# Editing an antibody against a Brucella SET domain-containing protein

The starting design is an antibody Fv set against a mostly helical patch of a SET domain-containing protein from Brucella.

Target sequence: MTAAPIRYLLSTPSFARNDAEVDFKLRPAPRRRGDKSQWVDGDGIKVRLVSRAANLRGLKQGAEIYVGYGYEHWPLSERIDASILIRMRNFNELAFQNSRI

Starting design: VH: DVQLQESGPSLVKPSQTLSLTCSVTGDSVGSGYWSWIRKFPGNRLEYMGYVDPSGSTAYNPSLKSRISITRDTSKNQYYLDLNSVTTEDTATYYCANDGLRYWGQGTLVTVSA VL: DIVLTQSPATLSVTPGNSVSLSCRASQSVGDHLHWYQQKSHESPRLLIKYASERLSGIPSRFRGRGRGTRFRLSINSVETEDFGMYFCQQAYTDHVTFGGGTKLEIK

Here is the predicted structure of the unmutated complex.
């Protein structure tokens, strides 16, 4: 009865598809009414775009995140706030999934 | 509870390099945004630049040929170097964290022959 | 550069009266406009971020509003501890800028 796990991609709407699908090798998720997740990762976990720092405030301790290139295009205020939340809530930045062995 | 304290010389001669240290307790300089700001006589504030969690910097364009911000995570300090100073660089210098929530007390640096 | 113009430069007020301070940006900064107070011999203190979000511990008599290019900081029923300098600041771009400040002083 616990909620299904979810992960987050920090990016912008314009960069998100390339970040998710090319850089992190996420698969597009089927669109469903009421489901804001846009991708599924290699662990089968749904991934949701986050494009504002305010949307990080409600995330649980230890939330798992992908940091995309689109994140670098956030306004400075937003990147600073995200940095604080990542540290304060111990968000776990997931490794780049592309095989750069 | 984050605390920041500036240290360095209070008098620098023109053409020299102004070098300041910010000592931080209560947080790691390796994991946030760490800024330098100065206040000129007449109450004008100028944001000078930052070092970010990755160690990358961004500088005020008017200063970018003269400024360097660096950090030493083992000492939990970060630094300002401002080259080729003139009397126009006389100001109170502040270090500040992240969204400028915590500031040092400020240190007055006078540039005078 | 995004220029922030604060007005008036000096605002004289009798404690108990209310005031409004203006900050105008030369181009839109969305809601990425923040307000600071600086009293004599103190470091700046962040009061409000994102135009209207008071930081914890900031009295409710401080109220910010605005979006885009026009912003105001209101102080209802000014108290003697409120006198000092007030600065707006944008961090929409990496080239962070401050306004020229408004001095709030006793009338």
């Amino acid at each position: 009865m616990t909620a299904a796990p979810i992960r987050y991609l920090l990016s912008t709407p314009s960069f998100a598809r390339n970040d998710a699908e090319v850089d992190f090798k996420l698969r597009p998720a089927p669109r469903r009414r009421g489901d804001k997740s846009q991708w599924v990762d290699g662990d089968g976990i749904k991934v949701r775009l986050v494009s504002r720092a305010a949307n990080l405030r409600g995330l649980k301790q230890g939330a798992e995140i992908y940091v995309g290139y689109g994140y670098e295009h956030w306004p400075l205020s937003e990147r600073i706030d995200a940095s604080i939340l990542i540290r304060m809530r111990n968000f776990n930045e997931l490794a780049f999934q592309n095989s750069r062995i | 509870d984050v605390q920041l304290q500036e240290s360095g010389p209070s008098l620098v001669k023109p053409s020299q390099t102004l070098s300041l240290t910010c000592s931080v307790t209560g947080d790691s300089v390796g994991s946030g945004y760490w800024s330098w700001i100065r206040k000129f006589p007449g109450n004008r504030l100028e944001y000078m630049g930052y070092v970010d969690p990755s160690g990358s910097t961004a500088y005020n364009p008017s200063l970018k040929s003269r400024i360097s911000i660096t950090r030493d995570t083992s000492k939990n300090q970060y630094y300002l170097d401002l080259n080729s100073v003139t009397t126009e660089d006389t100001a109170t210098y502040y270090c500040a964290n992240d969204g400028l929530r915590y500031w040092g007390q400020g240190t007055l640096v006078t540039v005078s022959a | 550069d995004i220029v922030l113009t604060q007005s008036p430069a000096t605002l004289s007020v009798t404690p108990g009266n209310s005031v409004s301070l203006s900050c105008r940006a030369s181009q839109s900064v969305g809601d990425h406009l923040h307000w600071y107070q600086q009293k004599s011999h103190e470091s700046p203190r962040l009061l409000i971020k994102y135009a209207s979000e008071r930081l914890s511990g900031i009295p409710s008599r401080f109220r910010g509003r605005g979006r885009g290019t026009r912003f105001r900081l209101s102080i209802n029923s000014v108290e003697t501890e409120d006198f000092g300098m007030y600065f707006c600041q944008q961090a929409y771009t990496d080239h962070v800028t401050f306004g020229g400040g408004t001095k709030l002083e006793i009338k």

H: and L: mark the antibody's heavy and light chains, and residues without a prefix belong to the target. Numbering is sequential along each chain, not by an antibody scheme.

The heavy chain covers Leu76, Ile80, Ser83 and Ile84 and reaches Arg87. The light chain gathers around Pro75, Ser77 and Glu78. Salt bridges link H:Asp27 to Arg87, L:Asp31 to Arg52, L:Lys49 to Asp81, L:Glu53 to Arg57 and L:Asp94 to Arg79.

All structures and effects of edits described here come from computer prediction, not measurement. Each variant is built on and compared with the template, the best design so far.

## Variant 1

Problem: What does H:Ser31→Leu do in CDR-H1?

Solution: Computed binding goes up, and this variant becomes the template. The serine already rests against Arg87. Leucine keeps that contact and adds a hydrogen bond from its backbone. A larger nonpolar side chain plausibly suits the hydrocarbon stem of the arginine.

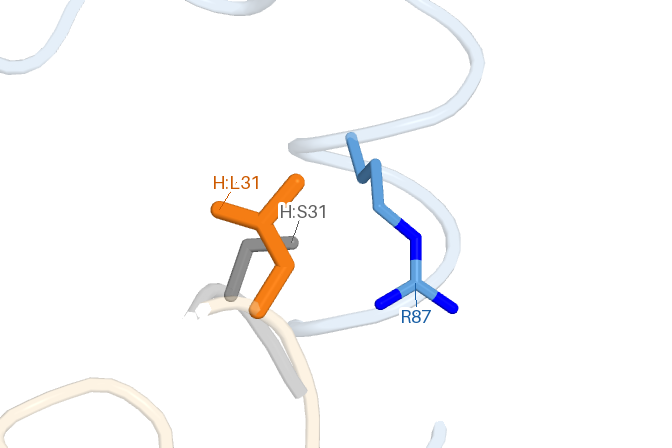
H:Ser31→Leu beside Arg87, with the old side chain in gray, the new one in orange and the target in blue. Dashes in these pictures mark polar contacts in a single prediction; only those that persist from model to model count as bonds in the text.

## Variant 2

Problem: How do H:Leu31→Met, H:Tyr33→Leu and L:Tyr92→Lys fare together?

Solution: Predicted affinity is far lower, and the template stays. No reliable pose emerges, so only the old contacts offer clues. H:Leu31 meets Arg87, and L:Tyr92 lies against Pro75. H:Tyr33 spans Leu76, Arg79, Ile80 and Ser83 and hydrogen-bonds to Arg79. Removing both broad rings probably costs packing, though no edit is isolated.

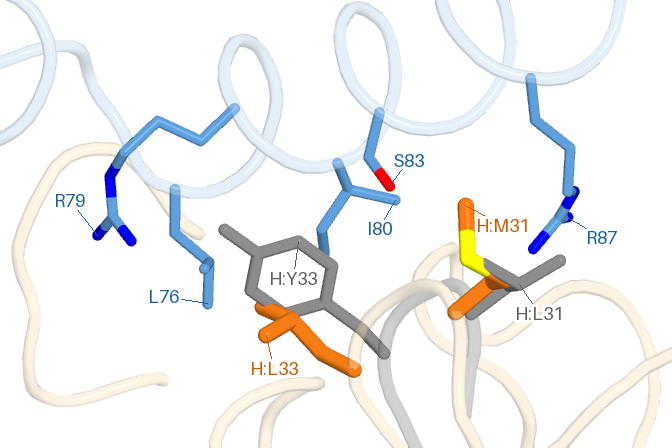
H:Tyr33→Leu and H:Leu31→Met laid onto the template's pose, with Leu76, Arg79, Ile80, Ser83 and Arg87.

## Variant 3

Problem: What follows from H:Tyr50→Ile, H:Asp98→Asn and L:Tyr50→Pro?

Solution: The variant ranks far lower and is dropped. In CDR-H2, isoleucine gives up the tyrosine's contact with Leu76 and only grazes Ile80. In CDR-H3, neutral H:Asn98 still meets Ile84 but loses the aspartate's salt bridge to Arg87. In CDR-L2, proline replaces none of the tyrosine's packing or hydrogen bonds with Ser77 and Asp81.

Elsewhere, L:His32 gains a hydrogen bond to Ser77, but L:His34 and L:Ala91 lose bonds to that serine, and H:Tyr33 loses its bond to Arg79. These losses may add up.

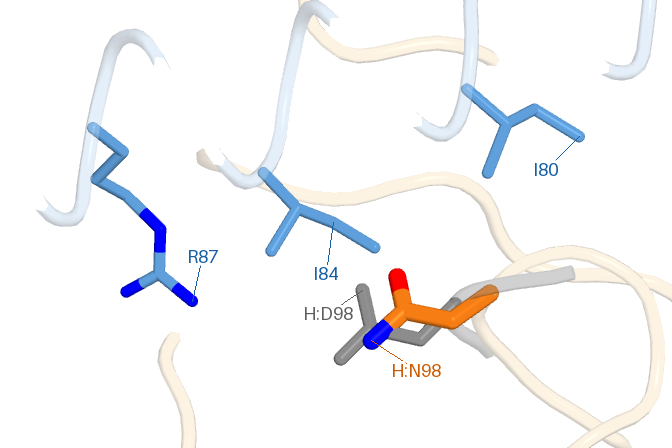
H:Asp98→Asn with Ile80, Ile84 and Arg87.

## Variant 4

Problem: What is the effect of H:Pro53→Asp, L:Ala91→Ser and L:Tyr92→Arg?

Solution: This is a much poorer predicted binder, with no dependable pose, and it is set aside. In the template, H:Pro53 only brushes Ser83, while the CDR-L3 backbone hydrogen-bonds to the target's backbone through L:Ala91 (Leu76 and Ser77) and L:Tyr92 (Leu76). More polar side chains may unsettle that close fit or the packing on Pro75, but the heavy-chain edit could also contribute.

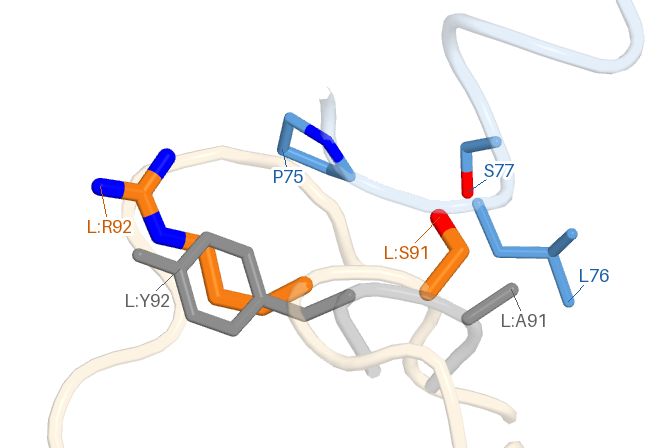
L:Tyr92→Arg and L:Ala91→Ser laid onto the template's pose, with Pro75, Leu76 and Ser77.

## Variant 5

Problem: What happens with the framework edit L:Lys49→Met?

Solution: Computed binding goes down sharply, so the lysine stays. It forms a salt bridge with Asp81, which methionine, similar in length but uncharged, cannot make. The variant has no trustworthy pose. Since this edit stands alone, it suggests that the charge pair matters, even though it comes from outside the CDRs.

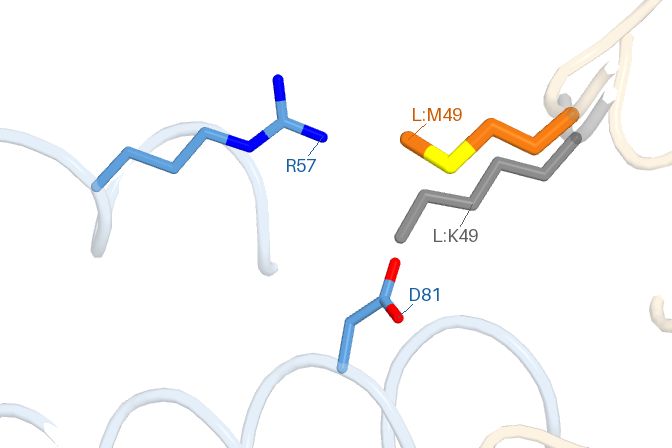
L:Lys49→Met laid onto the template's pose, with Arg57 and Asp81.

## Variant 6

Problem: How does H:Tyr50→Glu fare on its own?

Solution: It underperforms badly in silico and is discarded. The tyrosine packs against Leu76, and with glutamate the prediction settles on no clear pose. The likely cost is trading a flat ring for a carboxylate, which prefers water to a leucine neighbor.

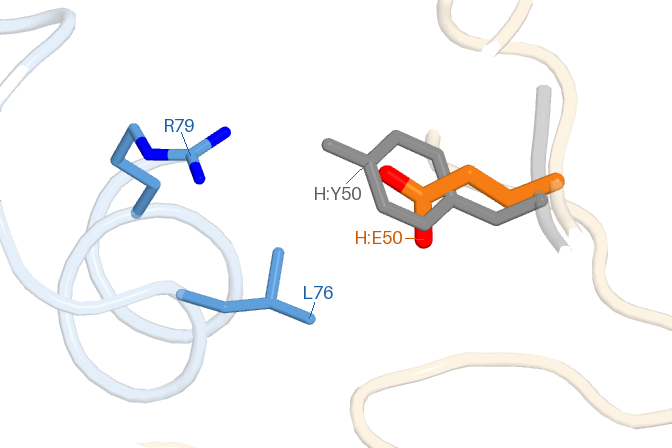
H:Tyr50→Glu laid onto the template's pose, with Leu76 and Arg79.

## Variant 7

Problem: What if H:Tyr50→Glu comes with H:Gly99→Val and L:Asp31→Asn?

Solution: Predicted affinity is again far lower, with no reliable pose, and the template is unchanged. Valine adds bulk where H:Gly99 skims Ile80. Asparagine removes a charge that pairs with Arg52 but also lies near the like-charged Glu78. H:Tyr50→Glu causes a large drop alone, so we learn only that these companions do not rescue it.

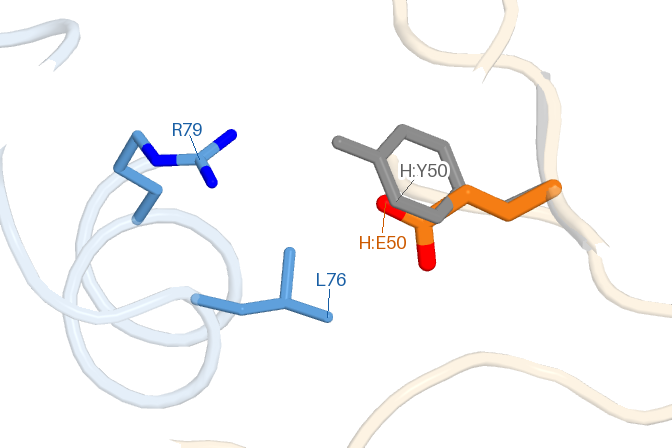
H:Tyr50→Glu from this variant laid onto the template's pose, with Leu76 and Arg79.

## Variant 8

Problem: What comes of H:Gly32→Leu, H:Tyr50→His and L:Tyr50→Glu?

Solution: The variant outperforms the template in silico and replaces it. Glycine hardly reaches Ser83 and Arg87, whereas H:Leu32 packs against both and against Ile84. H:His50 keeps a ring on Leu76. L:Glu50 hydrogen-bonds to Ser77, but gives up the tyrosine's packing and its bond to Asp81, now a like-charged neighbor.

L:His32 gains a hydrogen bond to Ser77 as L:His34 loses one, and the salt bridges from H:Asp98 to Arg87 and L:Asp31 to Arg52 disappear. The new leucine packing may outweigh these losses, but credit belongs to the set.

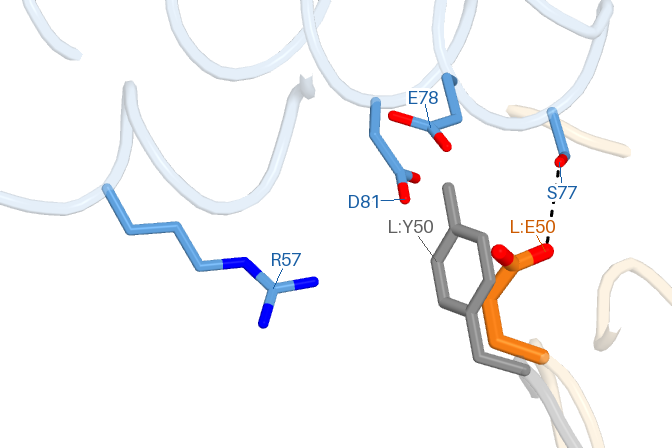
L:Tyr50→Glu with Arg57, Ser77, Glu78 and Asp81.

## Variant 9

Problem: How do H:Asp27→Glu, H:Pro53→Leu and L:Ala91→Phe compare with the template?

Solution: They rank lower and are not kept. The longer H:Glu27 retains the salt bridge to Arg87 and adds packing there. H:Leu53, like proline, only brushes Ser83. L:Phe91 preserves the backbone bonds and extends its packing from Ser77 to Leu76 and Ile80. The contacts do not explain the drop, though crowding in CDR-L3 or loss of proline's rigidity in CDR-H2 is possible.

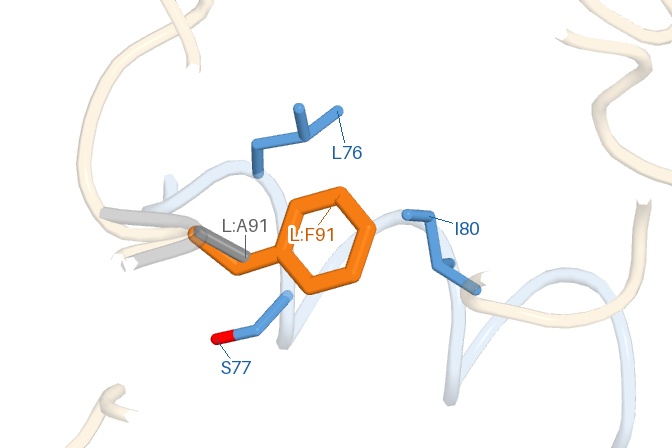
L:Ala91→Phe with Leu76, Ser77 and Ile80.

## Variant 10

Problem: What do H:Tyr33→Phe, H:Asp98→Asn and L:His32→Trp do?

Solution: Computed binding goes down steeply, no dependable pose is found, and the template stands. Phenylalanine lacks the hydroxyl for H:Tyr33's bond to Arg79, and asparagine removes the charge from a residue resting on Ile84. L:His32 fits against Pro75, Ser77 and Glu78 and hydrogen-bonds to Ser77. Tryptophan may be too large for that spot, but the three effects cannot be separated.

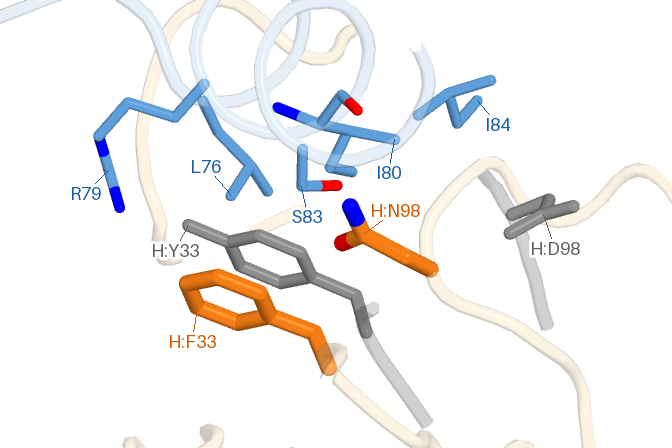
H:Tyr33→Phe and H:Asp98→Asn laid onto the template's pose, with Leu76, Arg79, Ile80, Ser83 and Ile84.

## Variant 11

Problem: What is the result of H:Leu32→Phe, H:Tyr33→Glu and H:Arg101→Pro?

Solution: The result is a far poorer predicted binder without a credible pose, so it is dropped. Phenylalanine may crowd the leucine's place against Ser83, Ile84 and Arg87. Glutamate puts a charge where H:Tyr33 covers the nonpolar Leu76 and Ile80. H:Arg101 has no stable target contact, but proline could reshape CDR-H3. Any of these might be responsible.

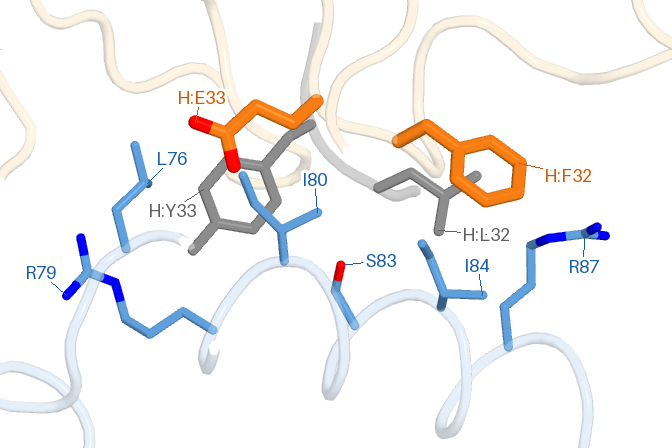
H:Tyr33→Glu and H:Leu32→Phe with Leu76, Arg79, Ile80, Ser83, Ile84 and Arg87.

## Variant 12

Problem: How does the combination of H:Asp27→Glu, H:Leu31→Tyr and L:His34→Tyr fare?

Solution: Predicted affinity is higher, and all three edits enter the template. H:Glu27 adds packing to its salt bridge with Arg87. H:Tyr31 takes over the leucine's contact with the same arginine, whose flat charged group can suit an aromatic neighbor. In CDR-L1, L:Tyr34 packs against Ser77, which histidine only grazed. A closer fit at both spots may explain the gain. H:Asp27→Glu also appears in the lower-ranking variant 9, so its own contribution is uncertain.

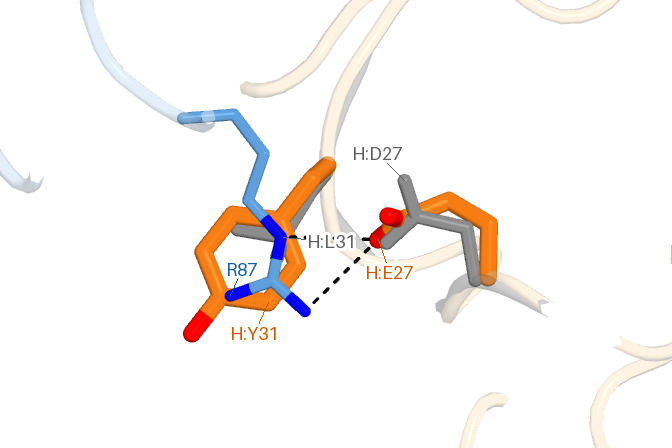
H:Asp27→Glu and H:Leu31→Tyr with Arg87.

## Variant 13

Problem: What changes with H:Tyr31→His, H:Tyr33→Phe and L:Thr93→Ser?

Solution: The variant ranks about level, and the template is retained. H:His31 still packs against Arg87 and adds a hydrogen bond. L:Ser93, like threonine, scarcely meets Leu76. H:Phe33 covers Leu76, Arg79, Ile80 and Ser83 just as tyrosine does. In this template the tyrosine no longer hydrogen-bonds to Arg79, so its ring appears to matter more than its hydroxyl.

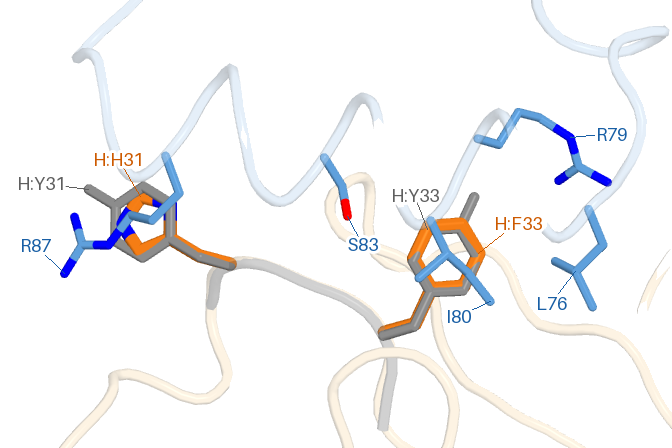
H:Tyr33→Phe and H:Tyr31→His with Leu76, Arg79, Ile80, Ser83 and Arg87.

## Variant 14

Problem: Where do H:Pro53→Val, H:Gly99→Gln and L:Glu53→Tyr lead?

Solution: The variant underperforms in silico and is not adopted. Valine loses the proline's faint touch on Ser83, and L:Tyr53 loses the salt bridge to Arg57 without finding another partner. Where glycine only skims Ile80, H:Gln99 packs against Ser77 and Ile80 and hydrogen-bonds to Asp81 and the Ser77 backbone. Meanwhile, L:Glu50 loses its bond to Ser77. The glutamine may disturb an already crowded spot, though the cause remains uncertain.

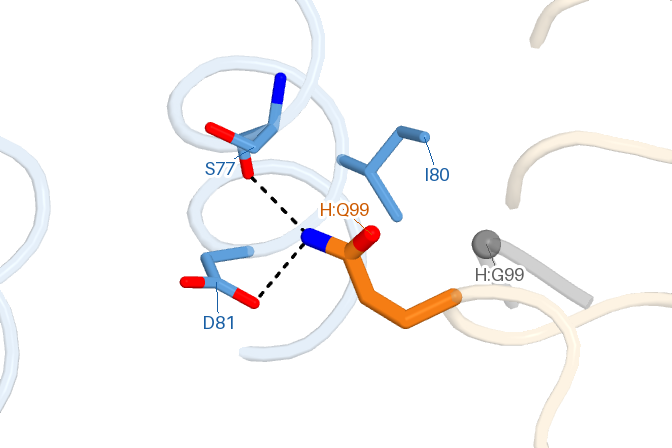
H:Gly99→Gln with Ser77, Ile80 and Asp81.

## Variant 15

Problem: What does L:Glu53→Val do alone in CDR-L2?

Solution: Computed binding is essentially unchanged, and the template keeps its glutamate. Valine gives up the salt bridge to Arg57 and makes no lasting target contact. That bridge therefore seems dispensable, perhaps because water competes for it, and its loss alone is unlikely to explain variant 14.

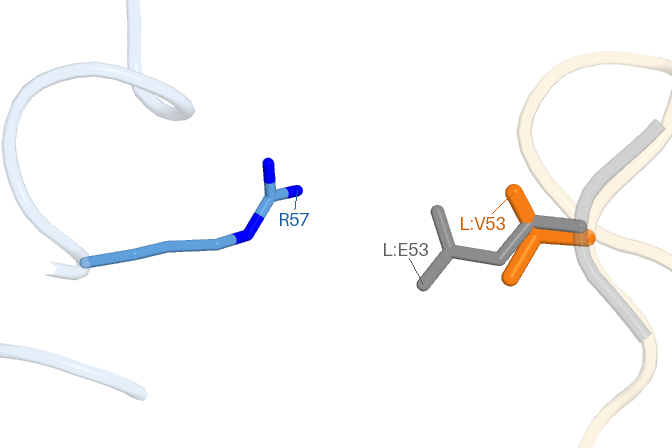
L:Glu53→Val with Arg57.

## The resulting design

Variant 12 is the best overall, with a confidently modelled interface and a predicted affinity far higher than that of the starting design. It carries H:Asp27→Glu, H:Ser31→Tyr (by way of leucine), H:Gly32→Leu, H:Tyr50→His, L:His34→Tyr and L:Tyr50→Glu.

Final design: VH: DVQLQESGPSLVKPSQTLSLTCSVTGESVGYLYWSWIRKFPGNRLEYMGHVDPSGSTAYNPSLKSRISITRDTSKNQYYLDLNSVTTEDTATYYCANDGLRYWGQGTLVTVSA VL: DIVLTQSPATLSVTPGNSVSLSCRASQSVGDHLYWYQQKSHESPRLLIKEASERLSGIPSRFRGRGRGTRFRLSINSVETEDFGMYFCQQAYTDHVTFGGGTKLEIK

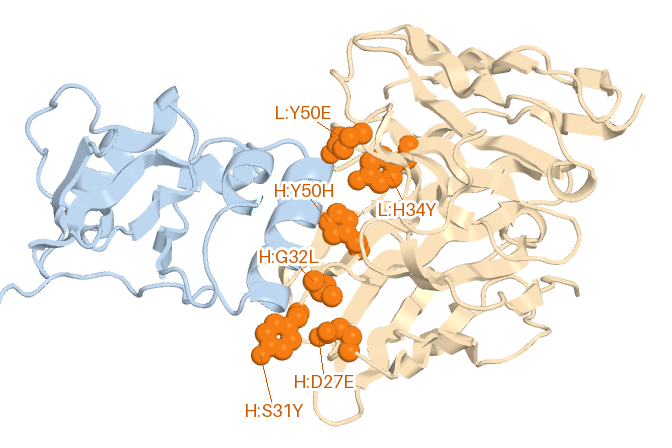
The whole final complex, with the target in pale blue, the binder in pale orange and the side chains that differ from the start as orange spheres.

## What this target wants

The predictions favor broad packing along the helical stretch from Leu76 to Arg87. That means a ring at H:33, either tyrosine or phenylalanine, and tyrosine or histidine at H:50 against Leu76. The best designs also place leucine at H:32 against Ile84 and surround Arg87 with an acid at H:27 and a sizeable residue at H:31.

On the light chain, they favor keeping L:Lys49 opposite Asp81, whereas the bridge from L:Glu53 to Arg57 is optional. Around Pro75 and Ser77, the best design uses a small L:Ala91 and an aromatic L:Tyr92 with their backbone bonds, hydrogen bonds from L:His32 and L:Glu50, and packing from L:Tyr34.

The clearest things to avoid are glutamate at H:50 and losing the positive charge at L:49. Nonaromatic residues at H:33, basic residues at L:92, larger residues at L:91 or H:99, and replacements for H:Pro53 or H:Asp98 appear only in combinations that rank lower, so they call for caution without being individually ruled out.